# A minibinder against a Bradyrhizobium DUF309 protein

## The starting design

The starting design was an 85-residue helical minibinder, modelled against a DUF309 domain-containing protein from Bradyrhizobium. All structures and binding effects described here were predicted by computation, not measured in a laboratory.

Target sequence: MEGLRGPLPHLRYGLALNDRGYFWESQEVLEAVWAAAPQGGRERILLRACIQIANANLRLRMQKAHSAARLFGDALGELRSLTSRKAAPAGDGFVESFPIPALTALLQAKLGRPQLSKADWIAISAIVRS

Starting binder: SEELEEVEEIKRRFKREGRKSRKGFINFLRDHPELVEIFFSNLDGESLEEILEILEKLDEESLEAIIDDMEHFLDYMEERLEKNQ

Backbone model:
């Protein structure tokens, strides 16, 4: 295993990094989880949405609000594709237990604001824990 | 290991100059463009100079948060590599 990235069970750690404000490190950890997930699976779609949110949070910090809004929109699209697909409830691993509707609603609320600022970053791990 | 020694050297350079000031951080990144590629180029294909210009003009609170993020990542890399010894 390459020393820069951990094994698959780092999902919760990667989400917690985002919520602690380590947006770049969160992306790196979540990308490793993404790479280990089944190709073509719903897990990769969900992980891409989380990575896009962490990336958007970094963009907000760098005062690139337009780019951040685009990334939030991309993440919203990914989450909507998950909720429109039929899936076996027991077969999706972490997707089945993930609070997709709550995260979707938060993304939609942020995109409804007239202008985003760095204060509009999205915490993900807090939603998962609730 | 050779990877661990590389991370330790990067951390020493970061602590000596990169963590100390905005100018120090920008100079550190000029000397380590591979970190800029890793940290920032995925965002919109910005060049090294475009990234550095953004960091030069960034408010102090946001810049400090980015520096902390990079420091935490370097610590993470070091811990991972130490566990592989």
């Amino acid at each position: 295993m390459e020393g820069l990235r951990g094994p698959l069970p780092h999902l919760r750690y990667g989400l917690a990094l985002n919520d602690r404000g380590y947006f770049w490190e969160s992306q790196e950890v979540l990308e490793a989880v993404w790479a280990a997930a089944p190709q073509g699976g719903r897990e990769r779609i969900l992980l891409r949405a989380c990575i896009q949110i962490a990336n958007a949070n970094l963009r907000l910090r760098m005062q690139k609000a337009h780019s951040a809004a685009r990334l939030f929109g991309d993440a919203l699209g990914e989450l909507r594709s998950l909720t429109s697909r039929k899936a076996a409830p027991a077969g999706d691993g972490f997707v089945e237990s993930f609070p997709i509707p709550a995260l979707t609603a938060l993304l939609q609320a942020k995109l409804g604001r007239p202008q985003l600022s760095k204060a509009d970053w999205i915490a993900i791990s807090a939603i998962v824990r609730s | 290991s050779e990877e661990l020694e590389e991370v330790e050297e990067i951390k020493r350079r970061f602590k000596r100059e990169g963590r100390k000031s905005r100018k120090g951080f920008i100079n550190f990144l000029r000397d380590h463009p591979e970190l800029v590629e890793i940290f920032f180029s995925n965002l919109d294909g910005e060049s090294l100079e475009e990234i550095l210009e953004i960091l030069e003009k960034l408010d102090e609170e946001s810049l400090e948060a980015i520096i902390d993020d990079m420091e935490h990542f370097l610590d993470y890399m070091e811990e991972r590599l130490e566990k592989n010894q």

The binder's helices 3 and 5 met the target around Tyr22, Trp24 and Glu25. Helix 4 and its flanking loops lay against target Met62, and acidic binder residues paired with target Arg59, Lys64, Arg70 and Lys118.

## The binder's loops

The first step, L58F, replaced a binder leucine that rested on target Met62 and Gln63. Once it was made, the binder was predicted to grip far more loosely than the starting design. No reliable pose emerged, perhaps because the rigid ring fitted poorly.

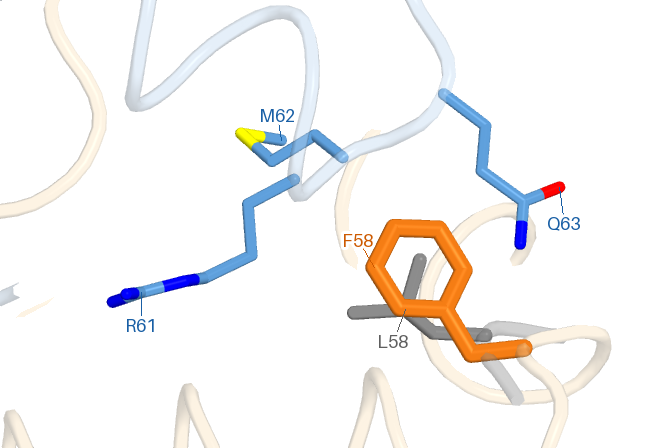
L58F beside target Arg61, Met62 and Gln63, with the old side chain gray, the new one orange and target residues blue. Throughout, dashed lines are the polar contacts of just the one model drawn; some don't hold up in repeat predictions, and the text doesn't count them.

L58R replaced the same leucine with a long, charged side chain. This variant's predicted affinity was much lower, again without a dependable pose. The site seemed to prefer a compact hydrophobic residue.

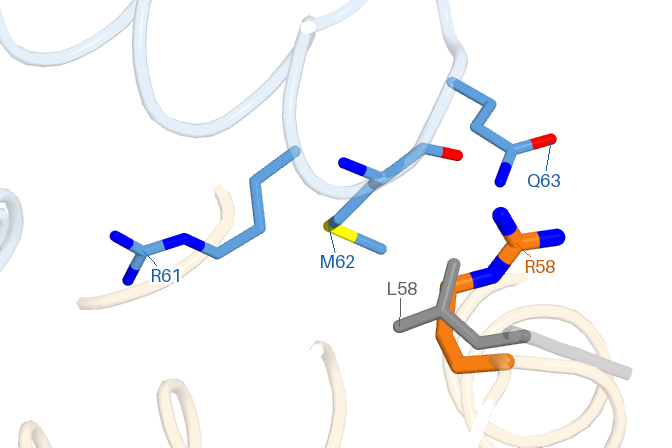
L58R beside target Arg61, Met62 and Gln63.

S41K changed a loop serine that had no consistent target contact. The result was likely a better binder, and it became the current lead. Lys41 formed a salt bridge with target Glu31, suggesting that its length and charge reached an acidic spot that serine could not use.

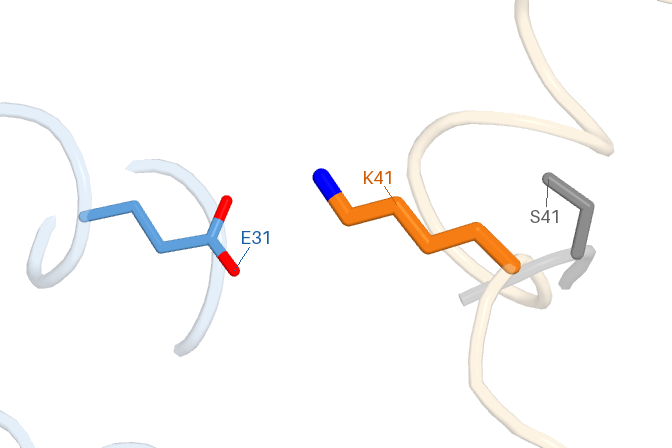
S41K with target Glu31.

## Helix 5 and the acidic loop residues

The next step was D44H/D69W/F73H/Y76V. Binder Asp44 had paired with target Arg59, Lys64 and Arg70 and hydrogen-bonded to Ser67, while Asp69 had bonded to the target backbone from Phe23 to Glu25. Phe73 and Tyr76 had both leaned on target Glu25. Predicted affinity fell steeply relative to the current lead. With no trustworthy pose, the loss could not be assigned to any one substitution.

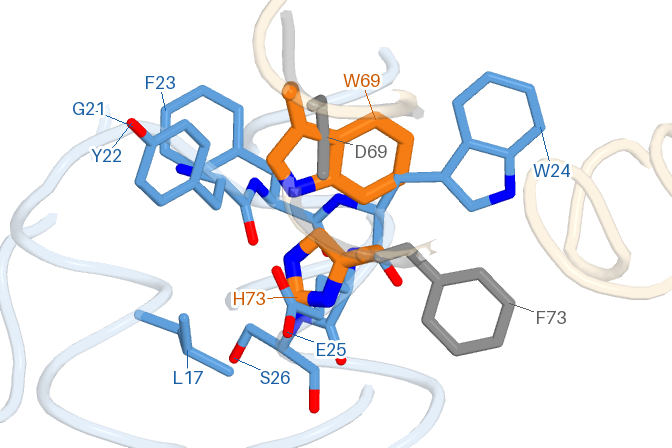
D69W/F73H overlaid on the earlier pose, near target Tyr22, Phe23, Trp24 and Glu25.

F39W/E46W/D69A/F73Y altered binder Phe39, which lay on target Trp24, and Glu46, which paired with target Lys64, along with Asp69 and Phe73. Together these substitutions lowered predicted affinity. Trp39 and Tyr73 contacted target Trp24, and Trp46 lay against target Met62 and Lys64, but Ala69 only grazed the surface. The new packing probably did not repay the lost salt bridge and backbone hydrogen bonds.

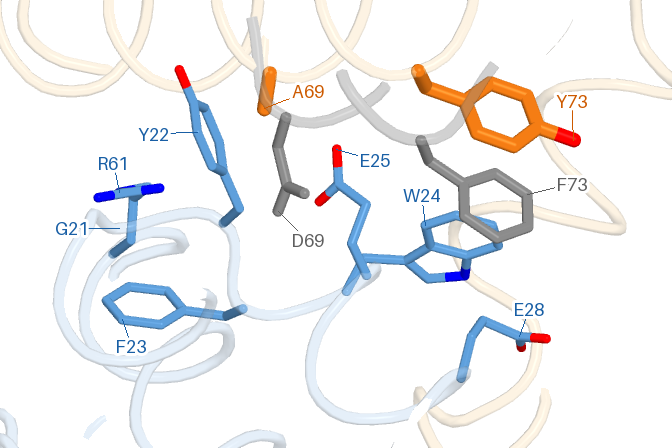
D69A/F73Y near target Tyr22, Trp24, Glu25 and Glu28.

Carrying E46Y alone, in place of the glutamate paired with target Lys64, the binder formed a much weaker modelled interaction. Tyr46 lay against that lysine without balancing its charge, and binder Asp44 lost its links to target Ser67 and Arg70. An acid here may have helped seat the whole loop on this basic patch.

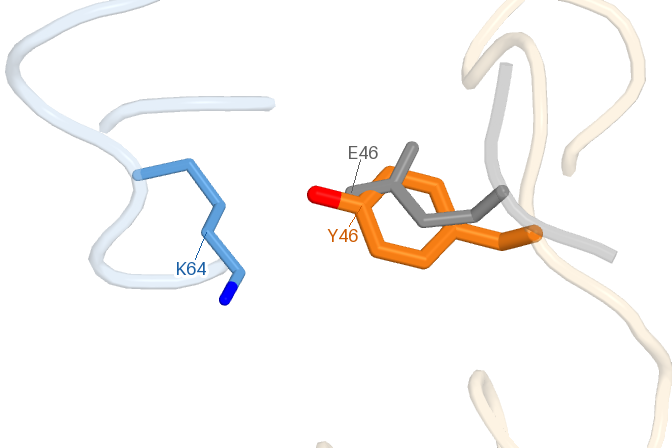
E46Y with target Lys64.

I54M/D59K/I66G/D69N replaced binder Ile54 and Ile66, both against target Met62, Asp59, paired with target Lys118, and the backbone-binding Asp69. The binder was then expected to hold on far more loosely, and no convincing pose was found. Plausible causes included a lysine facing a lysine, a helix-weakening glycine and the lost charge at 69.

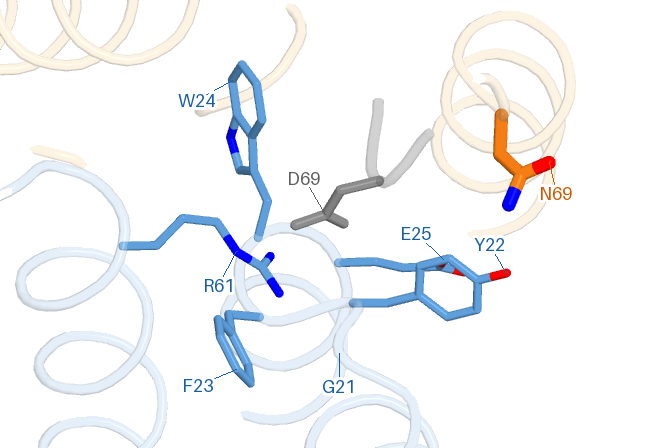
D69N overlaid on the earlier pose, near target Phe23, Trp24, Glu25 and Arg61.

## Position 40 and the helix 5 face

F40I exchanged a binder ring that sat on target Met62 for a smaller, branched side chain. Predicted affinity was higher, and the variant became the current lead, retaining Lys41. Ile40 made no steady target contact, but binder Leu29, Leu35 and Val36 now met target Trp24, while Asp44 lost polar contacts. The smaller residue may have let the binder settle differently, though the contacts did not clearly explain the gain.

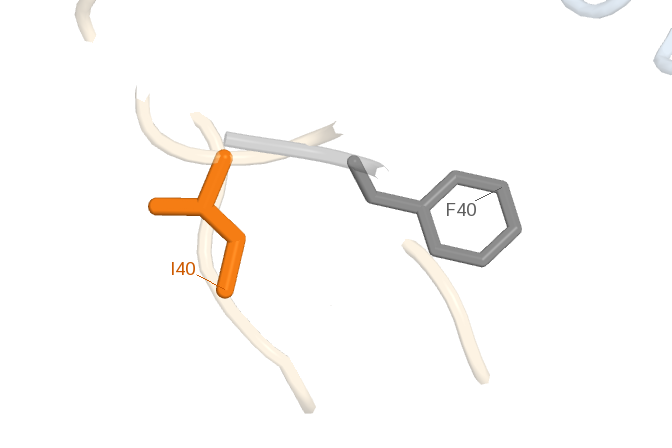
F40I, with the old binder overlaid on the new pose and no target residue near enough to draw.

H72K replaced a binder histidine that lay against target Tyr22 and hydrogen-bonded to Glu25. This likely gave a far poorer binder than the current lead. Lys72 touched both residues but made neither the hydrogen bond nor a salt bridge, and the newly gained contacts with target Trp24 disappeared. Histidine's shape and bonding geometry seemed to matter more than a positive charge.

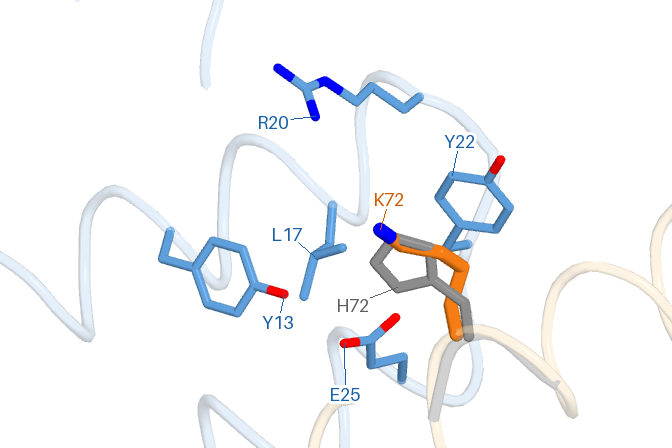
H72K near target Tyr22 and Glu25.

D69N, now on its own, swapped the binder's backbone-binding aspartate for its neutral amide. Computed affinity dropped sharply, with no reliable pose. A carboxylate accepts hydrogen bonds from backbone NH groups especially well, which may explain the sensitivity. That was probably not the whole story, since the earlier Ala69 combination had kept a pose.

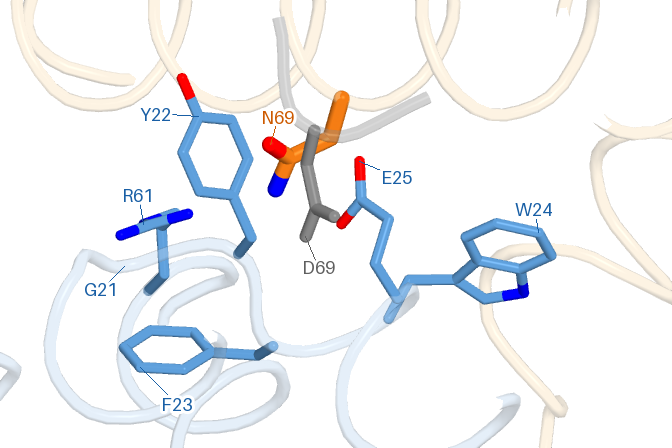
D69N near target Phe23, Trp24, Glu25 and Arg61.

V7L/I54D/D69E/F73M changed binder Val7, which had no steady target contact, Ile54, against target Met62 and Lys64, Asp69, on the target backbone, and Phe73, against target Glu25 and Glu28. The set raised predicted affinity and became the current lead, keeping Ile40 and Lys41.

The pose shifted, putting binder Ile38 on target Trp24 in place of Leu29, Leu35 and Val36, and Ile40 on target Met62. Leu7 still made no steady contact, Asp54 paired with target Lys64, and Met73 lay on target Trp24. Glu69 bonded to the backbone of target Phe23 and Trp24, reached Arg61 for a salt bridge, and no longer sat close to the like charge of Glu25. Better charge matching was a plausible cause, but no substitution could be credited alone.

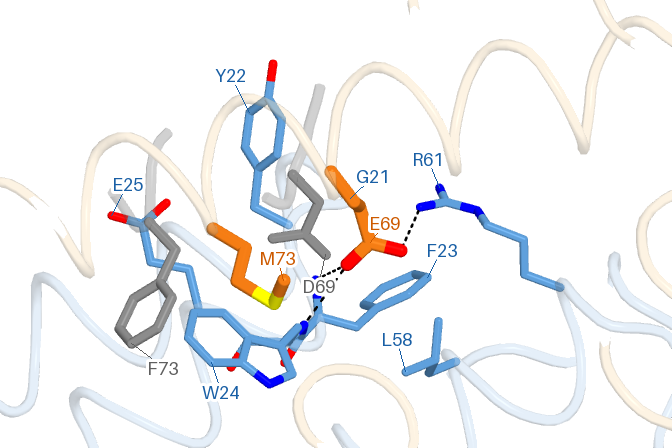
D69E/F73M near target Phe23, Trp24, Glu25 and Arg61.

## Around target Trp24 and Arg59

L43V shortened a binder leucine that only brushed target Arg59. The modelled interaction roughly matched that of the current lead, so the substitution was not kept. Val43 touched just as lightly, suggesting that little depended on this contact.

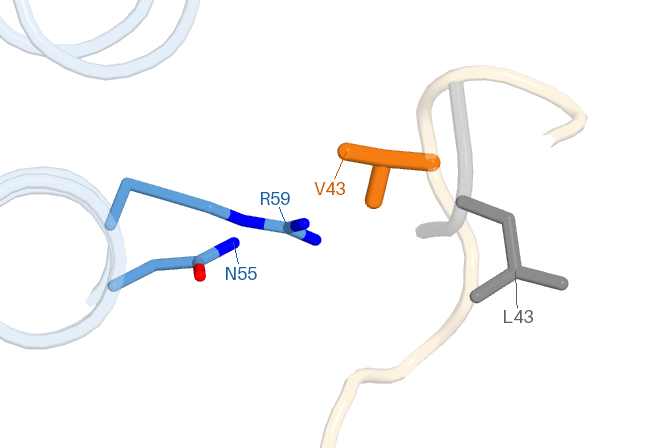
L43V near target Asn55 and Arg59.

F39I/D54N/E69T/H72F replaced binder Phe39, on target Trp24 and Leu58, the acids paired with target Lys64 and Arg61, and His72, bonded to target Tyr22 and Glu25. The predicted grip became far looser, and no dependable pose remained. Removing several polar anchors together may have been too much.

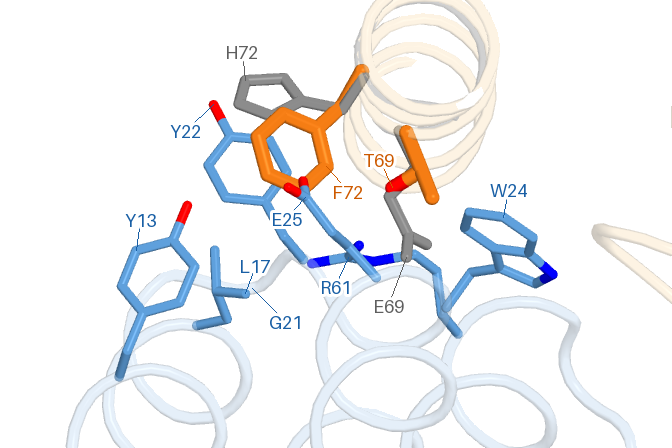
E69T/H72F overlaid on the earlier pose, near target Tyr22, Trp24, Glu25 and Arg61.

F39A alone removed the binder ring lying on target Trp24 and Leu58. Predicted affinity was much lower. Ala39 still touched target Trp24 but no longer reached Leu58. Despite new packing elsewhere, binder Lys41 lost its salt bridge to target Glu28, and His72 its hydrogen bond to target Tyr22. The ring probably filled a hydrophobic space and steadied the surrounding interface.

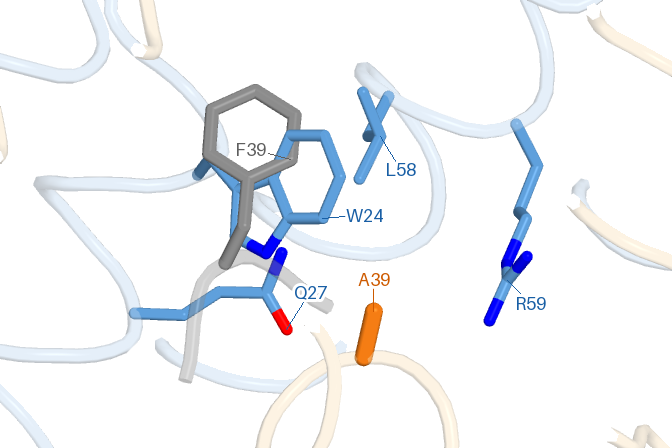
F39A, with the old binder overlaid on the new pose, near target Trp24, Gln27, Leu58 and Arg59.

In K41R/N42Y/I66Y/Y76F, the outgoing Lys41 had paired with target Glu28 and Glu31, and Asn42 had made a backbone hydrogen bond with target Arg59. Ile66 had rested on target Arg61, and Tyr76 on target Trp24, Glu25 and Glu28. This was likely a far poorer binder, with no credible pose. The added tyrosines may have crowded the interface, but no single cause could be separated.

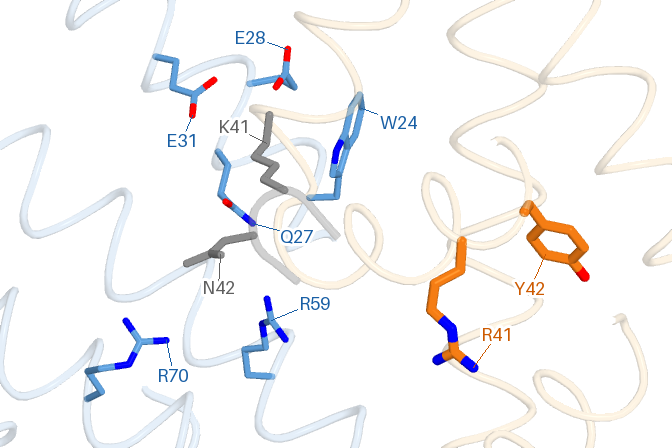
K41R/N42Y overlaid on the earlier pose, near target Glu28, Glu31, Arg59 and Arg70.

F39W/E46D/H72K/Y76R changed the binder's Phe39 and Tyr76, both on target Trp24, Glu46, paired with target Arg59 and Lys64, and the hydrogen-bonding His72. Predicted affinity fell relative to the current lead. Trp39 extended to target Met62 and Arg76 paired with target Glu25. However, the shorter Asp46 held only target Lys64, Lys72 made no hydrogen bonds to the target, and Ile40 left target Met62. These losses apparently outweighed the gains.

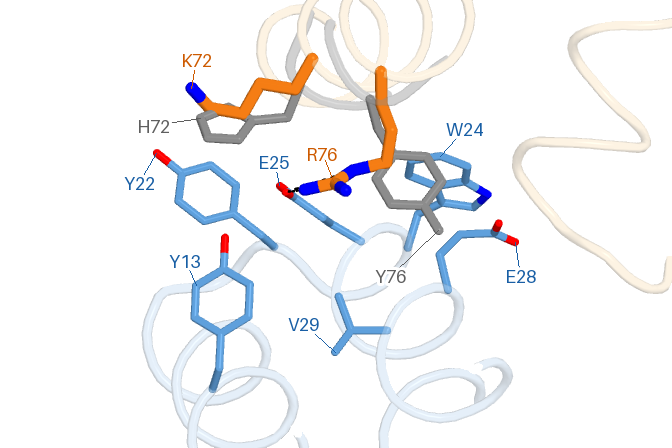
H72K/Y76R near target Tyr22, Trp24, Glu25 and Glu28.

F39Y/I40R/L58Q/H72F altered binder Phe39 and His72 again, along with Ile40 and Leu58, which both lay on target Met62. The combination greatly lowered predicted affinity. In a shifted pose, Tyr39 reached target Met62, Gln58 bonded to its backbone, and Arg40 had no steady contact. Phe72 packed without hydrogen bonding, and Asp44 lost target Ser67 and Arg70. Weaker hydrophobic cover on target Met62 and the lost polar bonds may both have contributed.

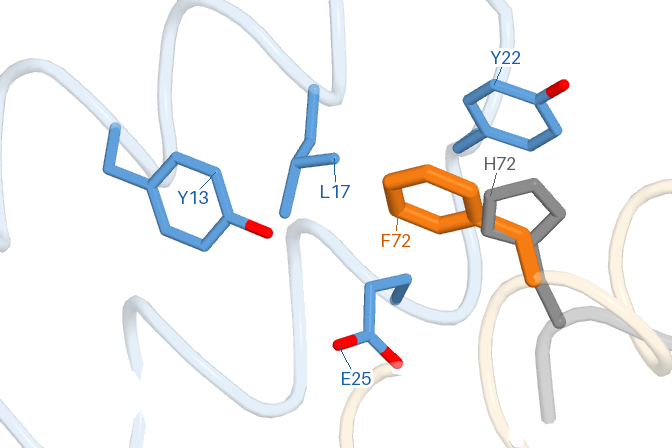
H72F near target Tyr13, Leu17, Tyr22 and Glu25.

## The resulting complex

The best design overall carried V7L/F40I/S41K/I54D/D69E/F73M. It was predicted to bind far better than the starting design, with a confidently modelled interface.

Final binder: SEELEELEEIKRRFKREGRKSRKGFINFLRDHPELVEIFIKNLDGESLEEILEDLEKLDEESLEAIIDEMEHMLDYMEERLEKNQ

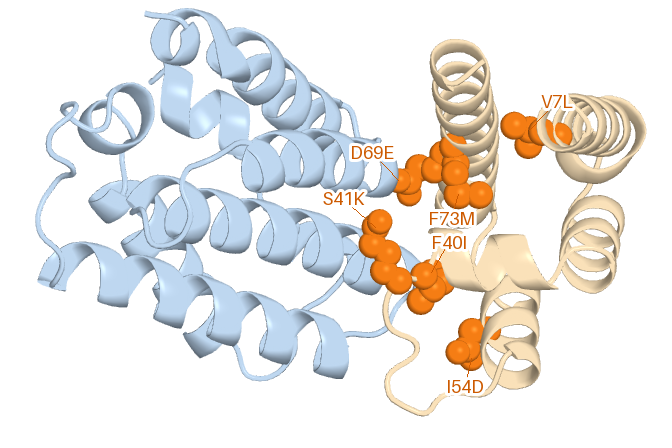
The final complex, with the target pale blue, the binder pale orange and side chains that differ from the start as orange spheres.

## What this target wants

The predictions favored hydrophobic cover on target Trp24 and Met62. Binder Ile38, Phe39, Met73 and Tyr76 surrounded the tryptophan, while Ile40, Leu55 and Leu58 lay on the methionine. Phenylalanine was preferred at 39, leucine at 58, and isoleucine over phenylalanine at 40.

Around these contacts, the predictions favored matched charges and well-placed hydrogen bonds. Binder position 69 called for an acid against the backbone of target Phe23 and Trp24, with glutamate also reaching Arg61. Position 72 suited histidine, beside target Tyr22 and Glu25, and position 41 suited lysine, facing target Glu28 and Glu31. Acids at 44, 46, 54 and 59 met the target's Arg59, Lys64, Arg70 and Lys118, although only 46 was changed alone.

The models argued against a bulky or charged residue at 58, alanine at 39, an aromatic in place of Glu46, a neutral residue at 69 and lysine at 72. Added contacts were no guarantee of better predicted binding when they came at the cost of these anchors.